User: The target is small ribosomal subunit protein eS24 from Nitrososphaerota, or possibly one domain of it.

Target sequence: MNIEVKRDWMNKLLNRRELDLIISYESSTPRRDDVRKLIAEKYGVEVERVIVEKLESMFGTLKAKAHVHIYDTVEDAKRIERRHILRRHGLLEEVGKAG

Starting binder: DEELKKLVKEMRKQLNEVEELIKNLPDDEEVKNFKNDIKMLLEMADDFEYALENGLADEEDKEDAKFFVKLAKKAKKLAKELVKEKKSQ

A model of the two together, with the target as the first chain:
């Protein structure tokens, strides 16, 4: 698996680094956890600071596009990502309680 | 719940002011990214309001709201800097 960083940008508001990646692979589409671990290793940061926001294969190629956040702290990552997850769970909890 | 309601109201007020500050900026990549961040924060304000309306709010929501109010105020500071930067170009 080879990773090309297309954009690398510091988000001063959210205290996170933003990465746009092109990932080239040989056999199977990489998983979010695989990308997360590789980026954490590449940048020397705790895996909890790395969130793979988007991972989409490019049809007819052995390439995928990814968008990754590297937060300044684990606490910021948890709080911002927790609210994002709770927003989605608000919808899932509504369906689950009804069902 | 009254404290969380006040915090969410303040969060939304700050973010609405940010939208007014940046609405006439040229829509380059930096401005587009900033607008997307503000939209995300407004959606989080909606989530807090949903929790309040449905009796789902807890103490962790209150602490999170305090954090997001600070973030919204930071967004306004950054929006003013962005406006100055774009007008000086």
């Amino acid at each position: 698996m080879n990773i090309e960083v297309k954009r690398d940008w510091m988000n001063k508001l959210l205290n996170r680094r933003e990465l746009d990646l092109i990932i080239s692979y040989e056999s199977s589409t990489p998983r979010r956890d695989d990308v997360r671990k590789l980026i954490a290793e590449k940048y020397g940061v705790e895996v909890e600071r790395v969130i793979v926001e988007k991972l989409e294969s490019m049809f007819g190629t052995l390439k995928a596009k990814a968008h990754v956040h590297i937060y300044d702290t684990v606490e910021d990552a948890k709080r911002i990502e927790r609210r994002h997850i709770l927003r989605r769970h608000g919808l899932l909890e509504e369906v689950g309680k009804a069902g | 719940d009254e404290e969380l309601k006040k915090l969410v109201k303040e969060m939304r007020k700050q973010l609405n002011e940010v939208e007014e500050l940046i609405k006439n900026l040229p829509d380059d990549e930096e401005v587009k990214n900033f607008k997307n961040d503000i939209k995300m924060l407004l959606e989080m304000a909606d989530d807090f309001e949903y929790a309040l309306e449905n009796g789902l709010a807890d103490e962790e929501d209150k602490e999170d709201a305090k954090f997001f109010v600070k973030l919204a105020k930071k967004a306004k500071k950054l929006a003013k800097e962005l406006v100055k930067e774009k007008k000086s170009q």

Reply: All structures and binding outcomes here are computed predictions, not measurements.

User: What does D37L+E60W+K74Y do to the binder?

Reply: Predicted affinity falls sharply. In the starting binder, Asp37 on helix 2 hydrogen-bonds to target Asn11. On helix 3, Lys74 hydrogen-bonds to the target's Lys12 backbone and Asn15, while Glu60 grazes its Arg82. The variant cannot be placed reliably, so the loss of those bonds is only a possible cause.

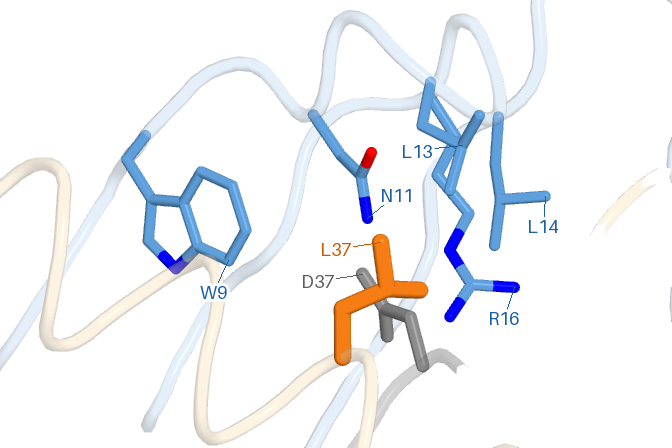
D37L with target Trp9, Asn11, Leu13, Leu14 and Arg16, showing the old side chain in gray, the new in orange and target residues in blue. The close-ups each come from a single predicted structure, whose polar contacts are dashed; only those that persist from model to model count as bonds in the text.

User: What about D64E+F67D, both on helix 3?

Reply: The predicted effect is negative. The binder shifts, and its Glu64 keeps a salt bridge to target Arg83 but loses the one to Arg79. Binder Phe67 lies against target Arg79 and Ile80, whereas Asp67 hardly reaches Arg79, so losing the ring's packing may contribute.

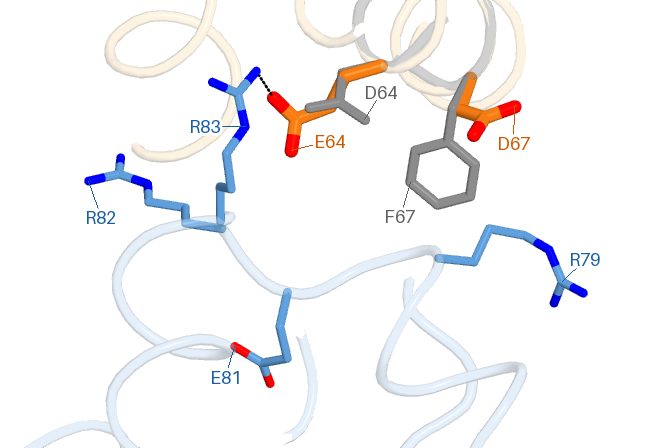
D64E+F67D near target Arg79, Arg82 and Arg83, with the old binder overlaid on the new pose.

User: And L41F+F48Y on helix 2?

Reply: This is predicted to impair binding. Both positions start with only glancing contact. Binder Phe41 now rests against target Leu13 and Leu14, and Tyr48 against target Arg83, while binder Glu29 loses its packing with target Arg7. These contacts do not clearly explain the decline.

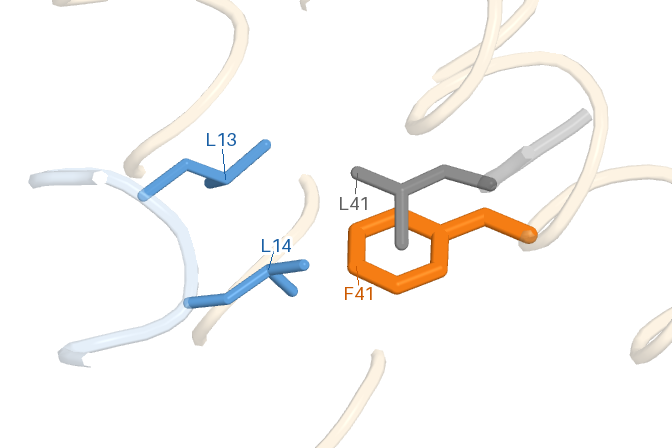
L41F beside target Leu13 and Leu14.

User: How does E29I+D47I+A75K fare?

Reply: The predicted effect is strongly negative. On helix 2, binder Glu29 originally pairs with target Arg7, and Asp47 touches target Arg87. Ala75 on helix 3 meets target Leu13. No dependable pose emerges, but removing acids near arginines and putting a charge beside a leucine could both be costly.

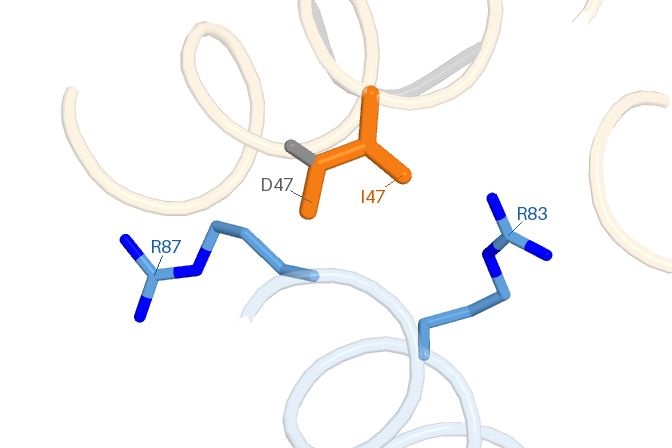
D47I near target Arg83 and Arg87, with the variant overlaid on the earlier pose.

User: What happens with E60Q+D64W+A75F on helix 3?

Reply: Predicted affinity falls steeply, and the binder's placement is uncertain. Tryptophan cannot reproduce binder Asp64's salt bridges to target Arg79 and Arg83, and Phe75 may crowd target Leu13. Gln60 replaces a residue with little contact, though the three effects cannot be separated.

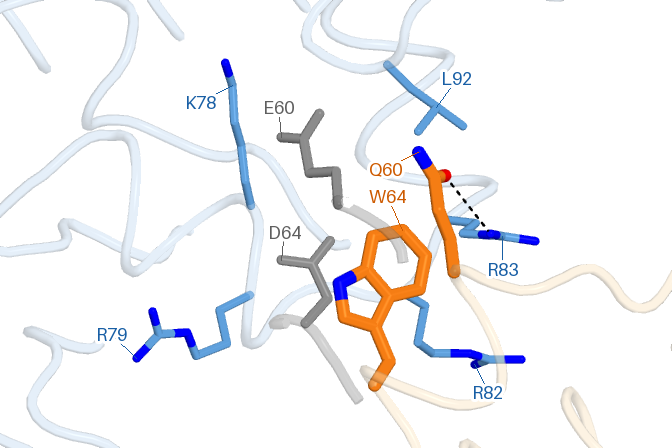
D64W+E60Q with target Arg79, Arg82 and Arg83.

User: And L71Y+K74Y on the same helix?

Reply: Predicted affinity falls. Binder Leu71 contacts target Leu13; Tyr71 adds the target's Leu14 and Ile80, including a hydrogen bond to the Leu14 backbone. Binder Tyr74 stays against target Leu13 but gives up lysine's hydrogen bonds, which may outweigh those additions.

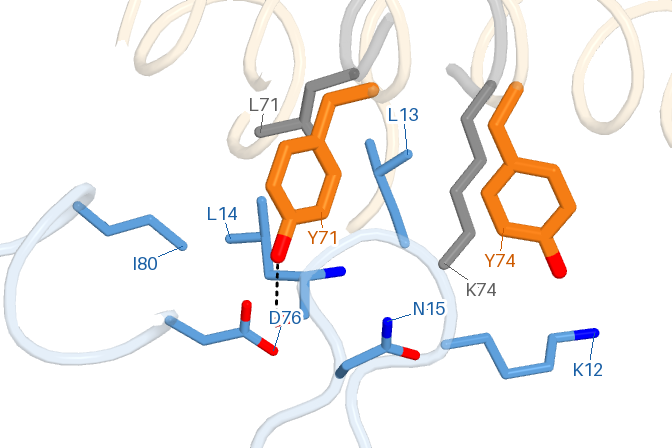
L71Y+K74Y among target Lys12, Leu13, Leu14, Asn15 and Ile80.

User: What about F48G+L71Y+L78Y?

Reply: This variant is predicted to impair binding. Binder Tyr71 again spreads over target Leu13, Leu14 and Ile80, while Gly48 makes no lasting contact. On helix 3, Leu78 sits against target Lys12 and Leu13, but Tyr78 merely brushes Lys12. The original leucines may fit this patch better.

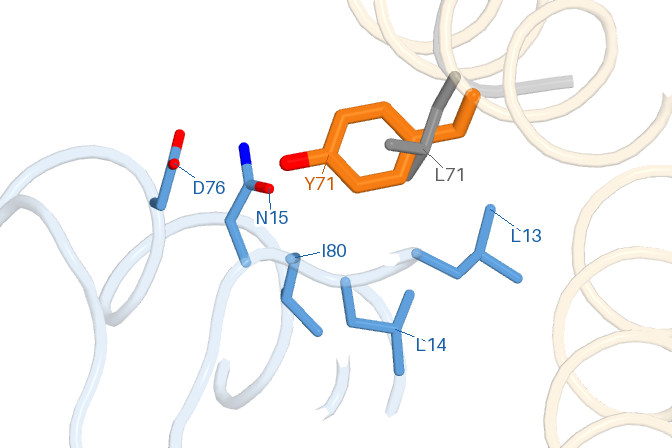
L71Y with target Leu13, Leu14 and Ile80.

User: What comes of D47W+F67D+L78W?

Reply: It has a large negative predicted effect. The replacements alter the binder's contact points for target Arg87, for Arg79 and Ile80, and for Lys12 and Leu13, respectively. Without a trustworthy pose, lost packing at binder position 67 and excess bulk at 78 remain guesses.

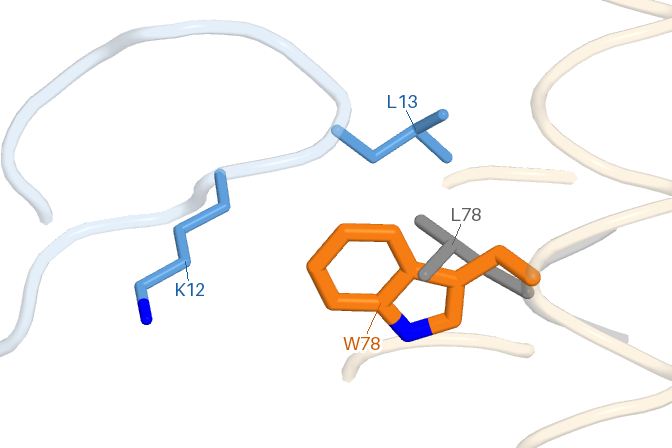
L78W beside target Lys12 and Leu13.

User: And V8I+K13E on helix 1?

Reply: Predicted affinity is essentially unchanged. Neither binder position holds a contact with the target before or after, which probably explains it. The starting binder remains the best design so far.

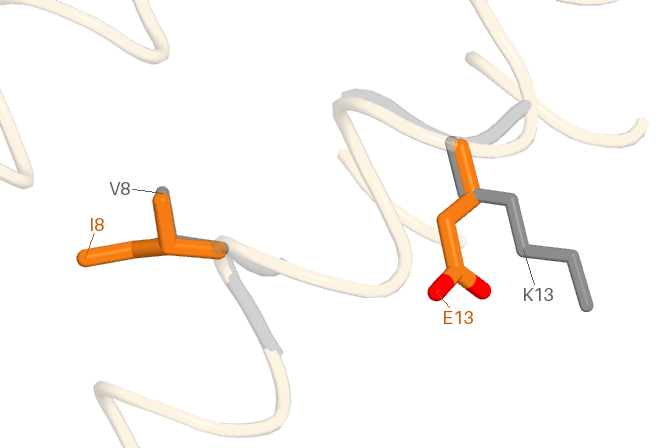
V8I+K13E with the old binder overlaid on the new pose and no target residue close enough to draw.

User: How about E29W+N33L+D37M on helix 2?

Reply: This is predicted to impair binding severely. Binder Trp29 lies against target Arg7 and Trp9 without glutamate's salt bridge, and Leu33 touches target Trp9 as Asn33 does. Binder Met37 adds packing on target Leu13 but loses the hydrogen bond to Asn11. Nonpolar contact seems a poor substitute for these polar interactions.

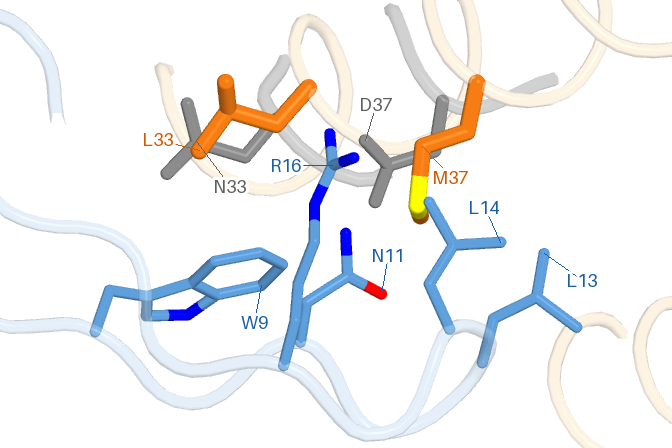
D37M+N33L with target Trp9, Asn11, Leu13, Leu14 and Arg16.

User: What does N33D+D64E do?

Reply: Predicted affinity rises, making this the best design so far. Binder Asp33 keeps the contact with target Trp9 and adds a salt bridge to Arg7. Binder Glu64 bridges to target Arg79 but no longer Arg83, while binder Asp47 gains a bridge to target Arg82. Binder Phe68 leaves target Ile80, and Lys74 loses its bond to target Asn15. Better charge pairing plausibly outweighs these losses, though neither replacement can be credited alone.

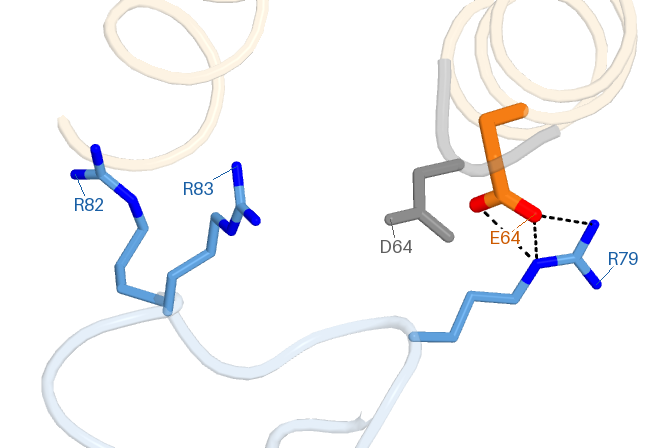
D64E with target Arg79, Arg82 and Arg83.

User: What if D58T+A65L+K84A is added to that design?

Reply: The predicted effect is positive, so these replacements are also carried forward in the best design so far. Binder position 58 is in a loop, and 65 and 84 are on helix 3. None consistently touches the target before or after, so contacts do not explain the gain.

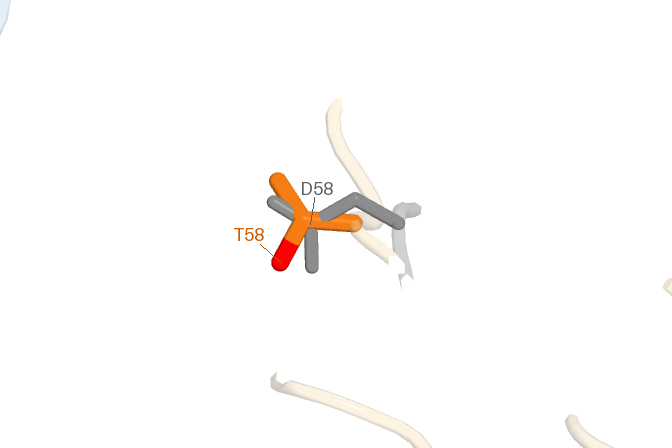
D58T, with no target residue near enough to show.

User: And E29Q+A51L on helix 2?

Reply: Predicted affinity falls. Binder Glu29 forms a salt bridge with target Arg7, which the similarly sized but neutral Gln29 only skims. Binder position 51 has no lasting target contact either way. The lost charge is a likely cause, although Leu51 could act indirectly.

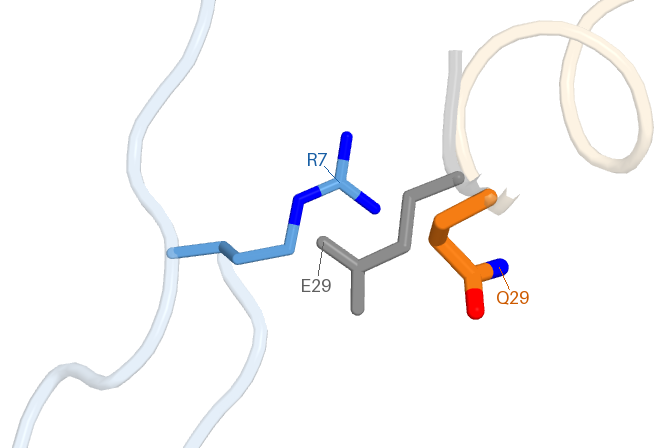
E29Q beside target Arg7.

User: How does D37M+F67I compare?

Reply: The predicted effect is strongly negative. In the best design so far, Asp37 has a salt bridge to target Arg16 as well as its bond to Asn11. Met37 loses both and rests on target Leu13 and Leu14. Binder Ile67 keeps target Arg79 but not Ile80. The pose also shifts and binder Glu64 parts from target Arg79, so losses on both helices may matter.

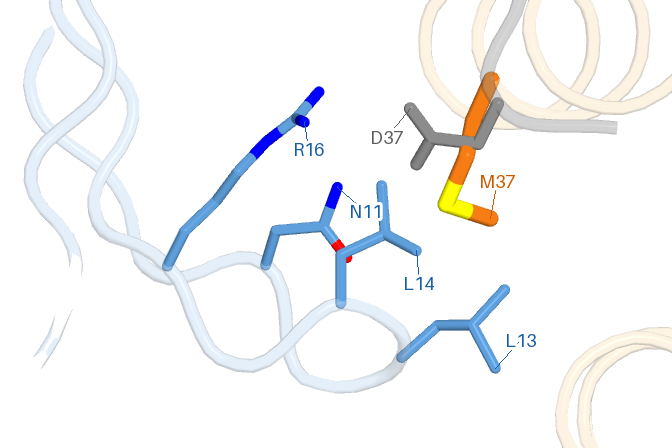
D37M with target Asn11, Leu13, Leu14 and Arg16.

User: What about D37V+M40V+L78Q?

Reply: Predicted affinity falls a long way. Binder Val37 touches target Leu14 but lacks aspartate's polar bonds. On helix 2, Met40 spans target Leu14 and Arg82, whereas the shorter Val40 reaches only Arg82. Binder Gln78 and Lys74 keep target Leu13 but lose their links to Lys12. These losses probably add up.

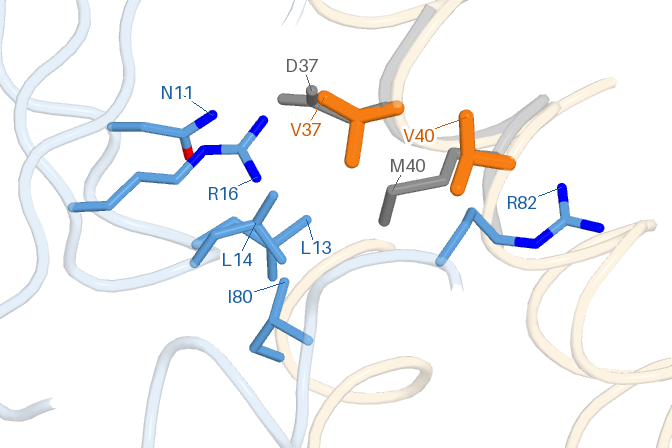
D37V+M40V with target Asn11, Leu14, Arg16 and Arg82.

User: And L41G+L71V?

Reply: The pair is predicted to impair binding greatly. Binder Val71 still meets target Leu13, Gly41 gives up a faint contact with it, and binder Met40 loses target Leu14. These changes look modest for such a drop; glycine may also destabilize helix 2.

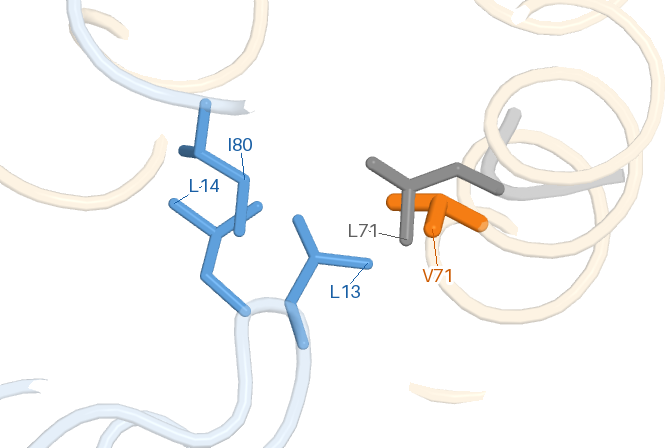
L71V with target Leu13, Leu14 and Ile80.

User: What happens with D33L+E43V+E64W?

Reply: Predicted affinity falls sharply. The binder's Asp33, Glu43 (on helix 2) and Glu64 pair with target Arg7, Arg82 and Arg79, respectively, and each of those salt bridges disappears. Leu33 still touches target Trp9 and Trp64 target Arg79, but Val43 has no stable partner, and binder Met40 and Met44 lose target Arg82. These arginines appear to favor acidic partners.

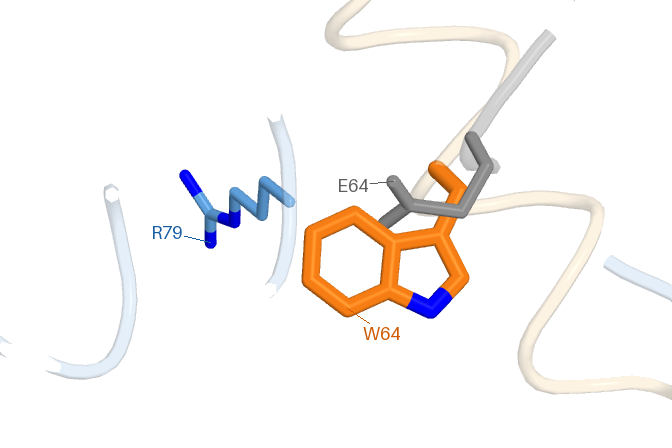
E64W beside target Arg79.

User: Which design is best overall?

Reply: The one carrying N33D+D58T+D64E+A65L+K84A, which together are predicted to improve binding greatly over the start.

Final binder: DEELKKLVKEMRKQLNEVEELIKNLPDDEEVKDFKNDIKMLLEMADDFEYALENGLATEEDKEELKFFVKLAKKAKKLAKELVAEKKSQ

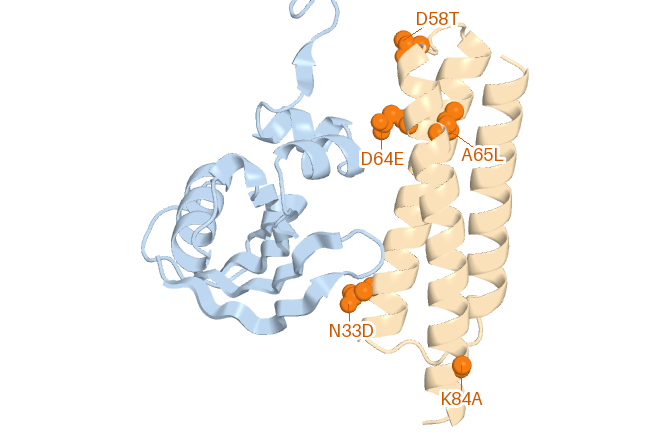
The whole final complex, with the target pale blue, the binder pale orange and side chains that differ from the start as orange spheres.

User: What does this target want from a binder?

Reply: The predictions favor acids facing its arginines: binder Glu29 and Asp33 for target Arg7, Asp37 for target Arg16 and nearby Asn11, Glu43 and Asp47 for target Arg82, and Glu64 for target Arg79.

They also favor well-fitted nonpolar side chains. Binder Met40, Leu71, Ala75 and Leu78 cover the target loop bearing Leu13 and Leu14, with binder Lys74 bonding to that loop's backbone. Binder Phe67 covers target Arg79 and Ile80, and Met44 rests on target Arg82.

They disfavor variants that trade interface acids for hydrophobic residues, replace Phe67, or enlarge or shrink the side chains around target Leu13, even when new contacts appear. Because every variant combines replacements, these preferences for individual positions remain inferences.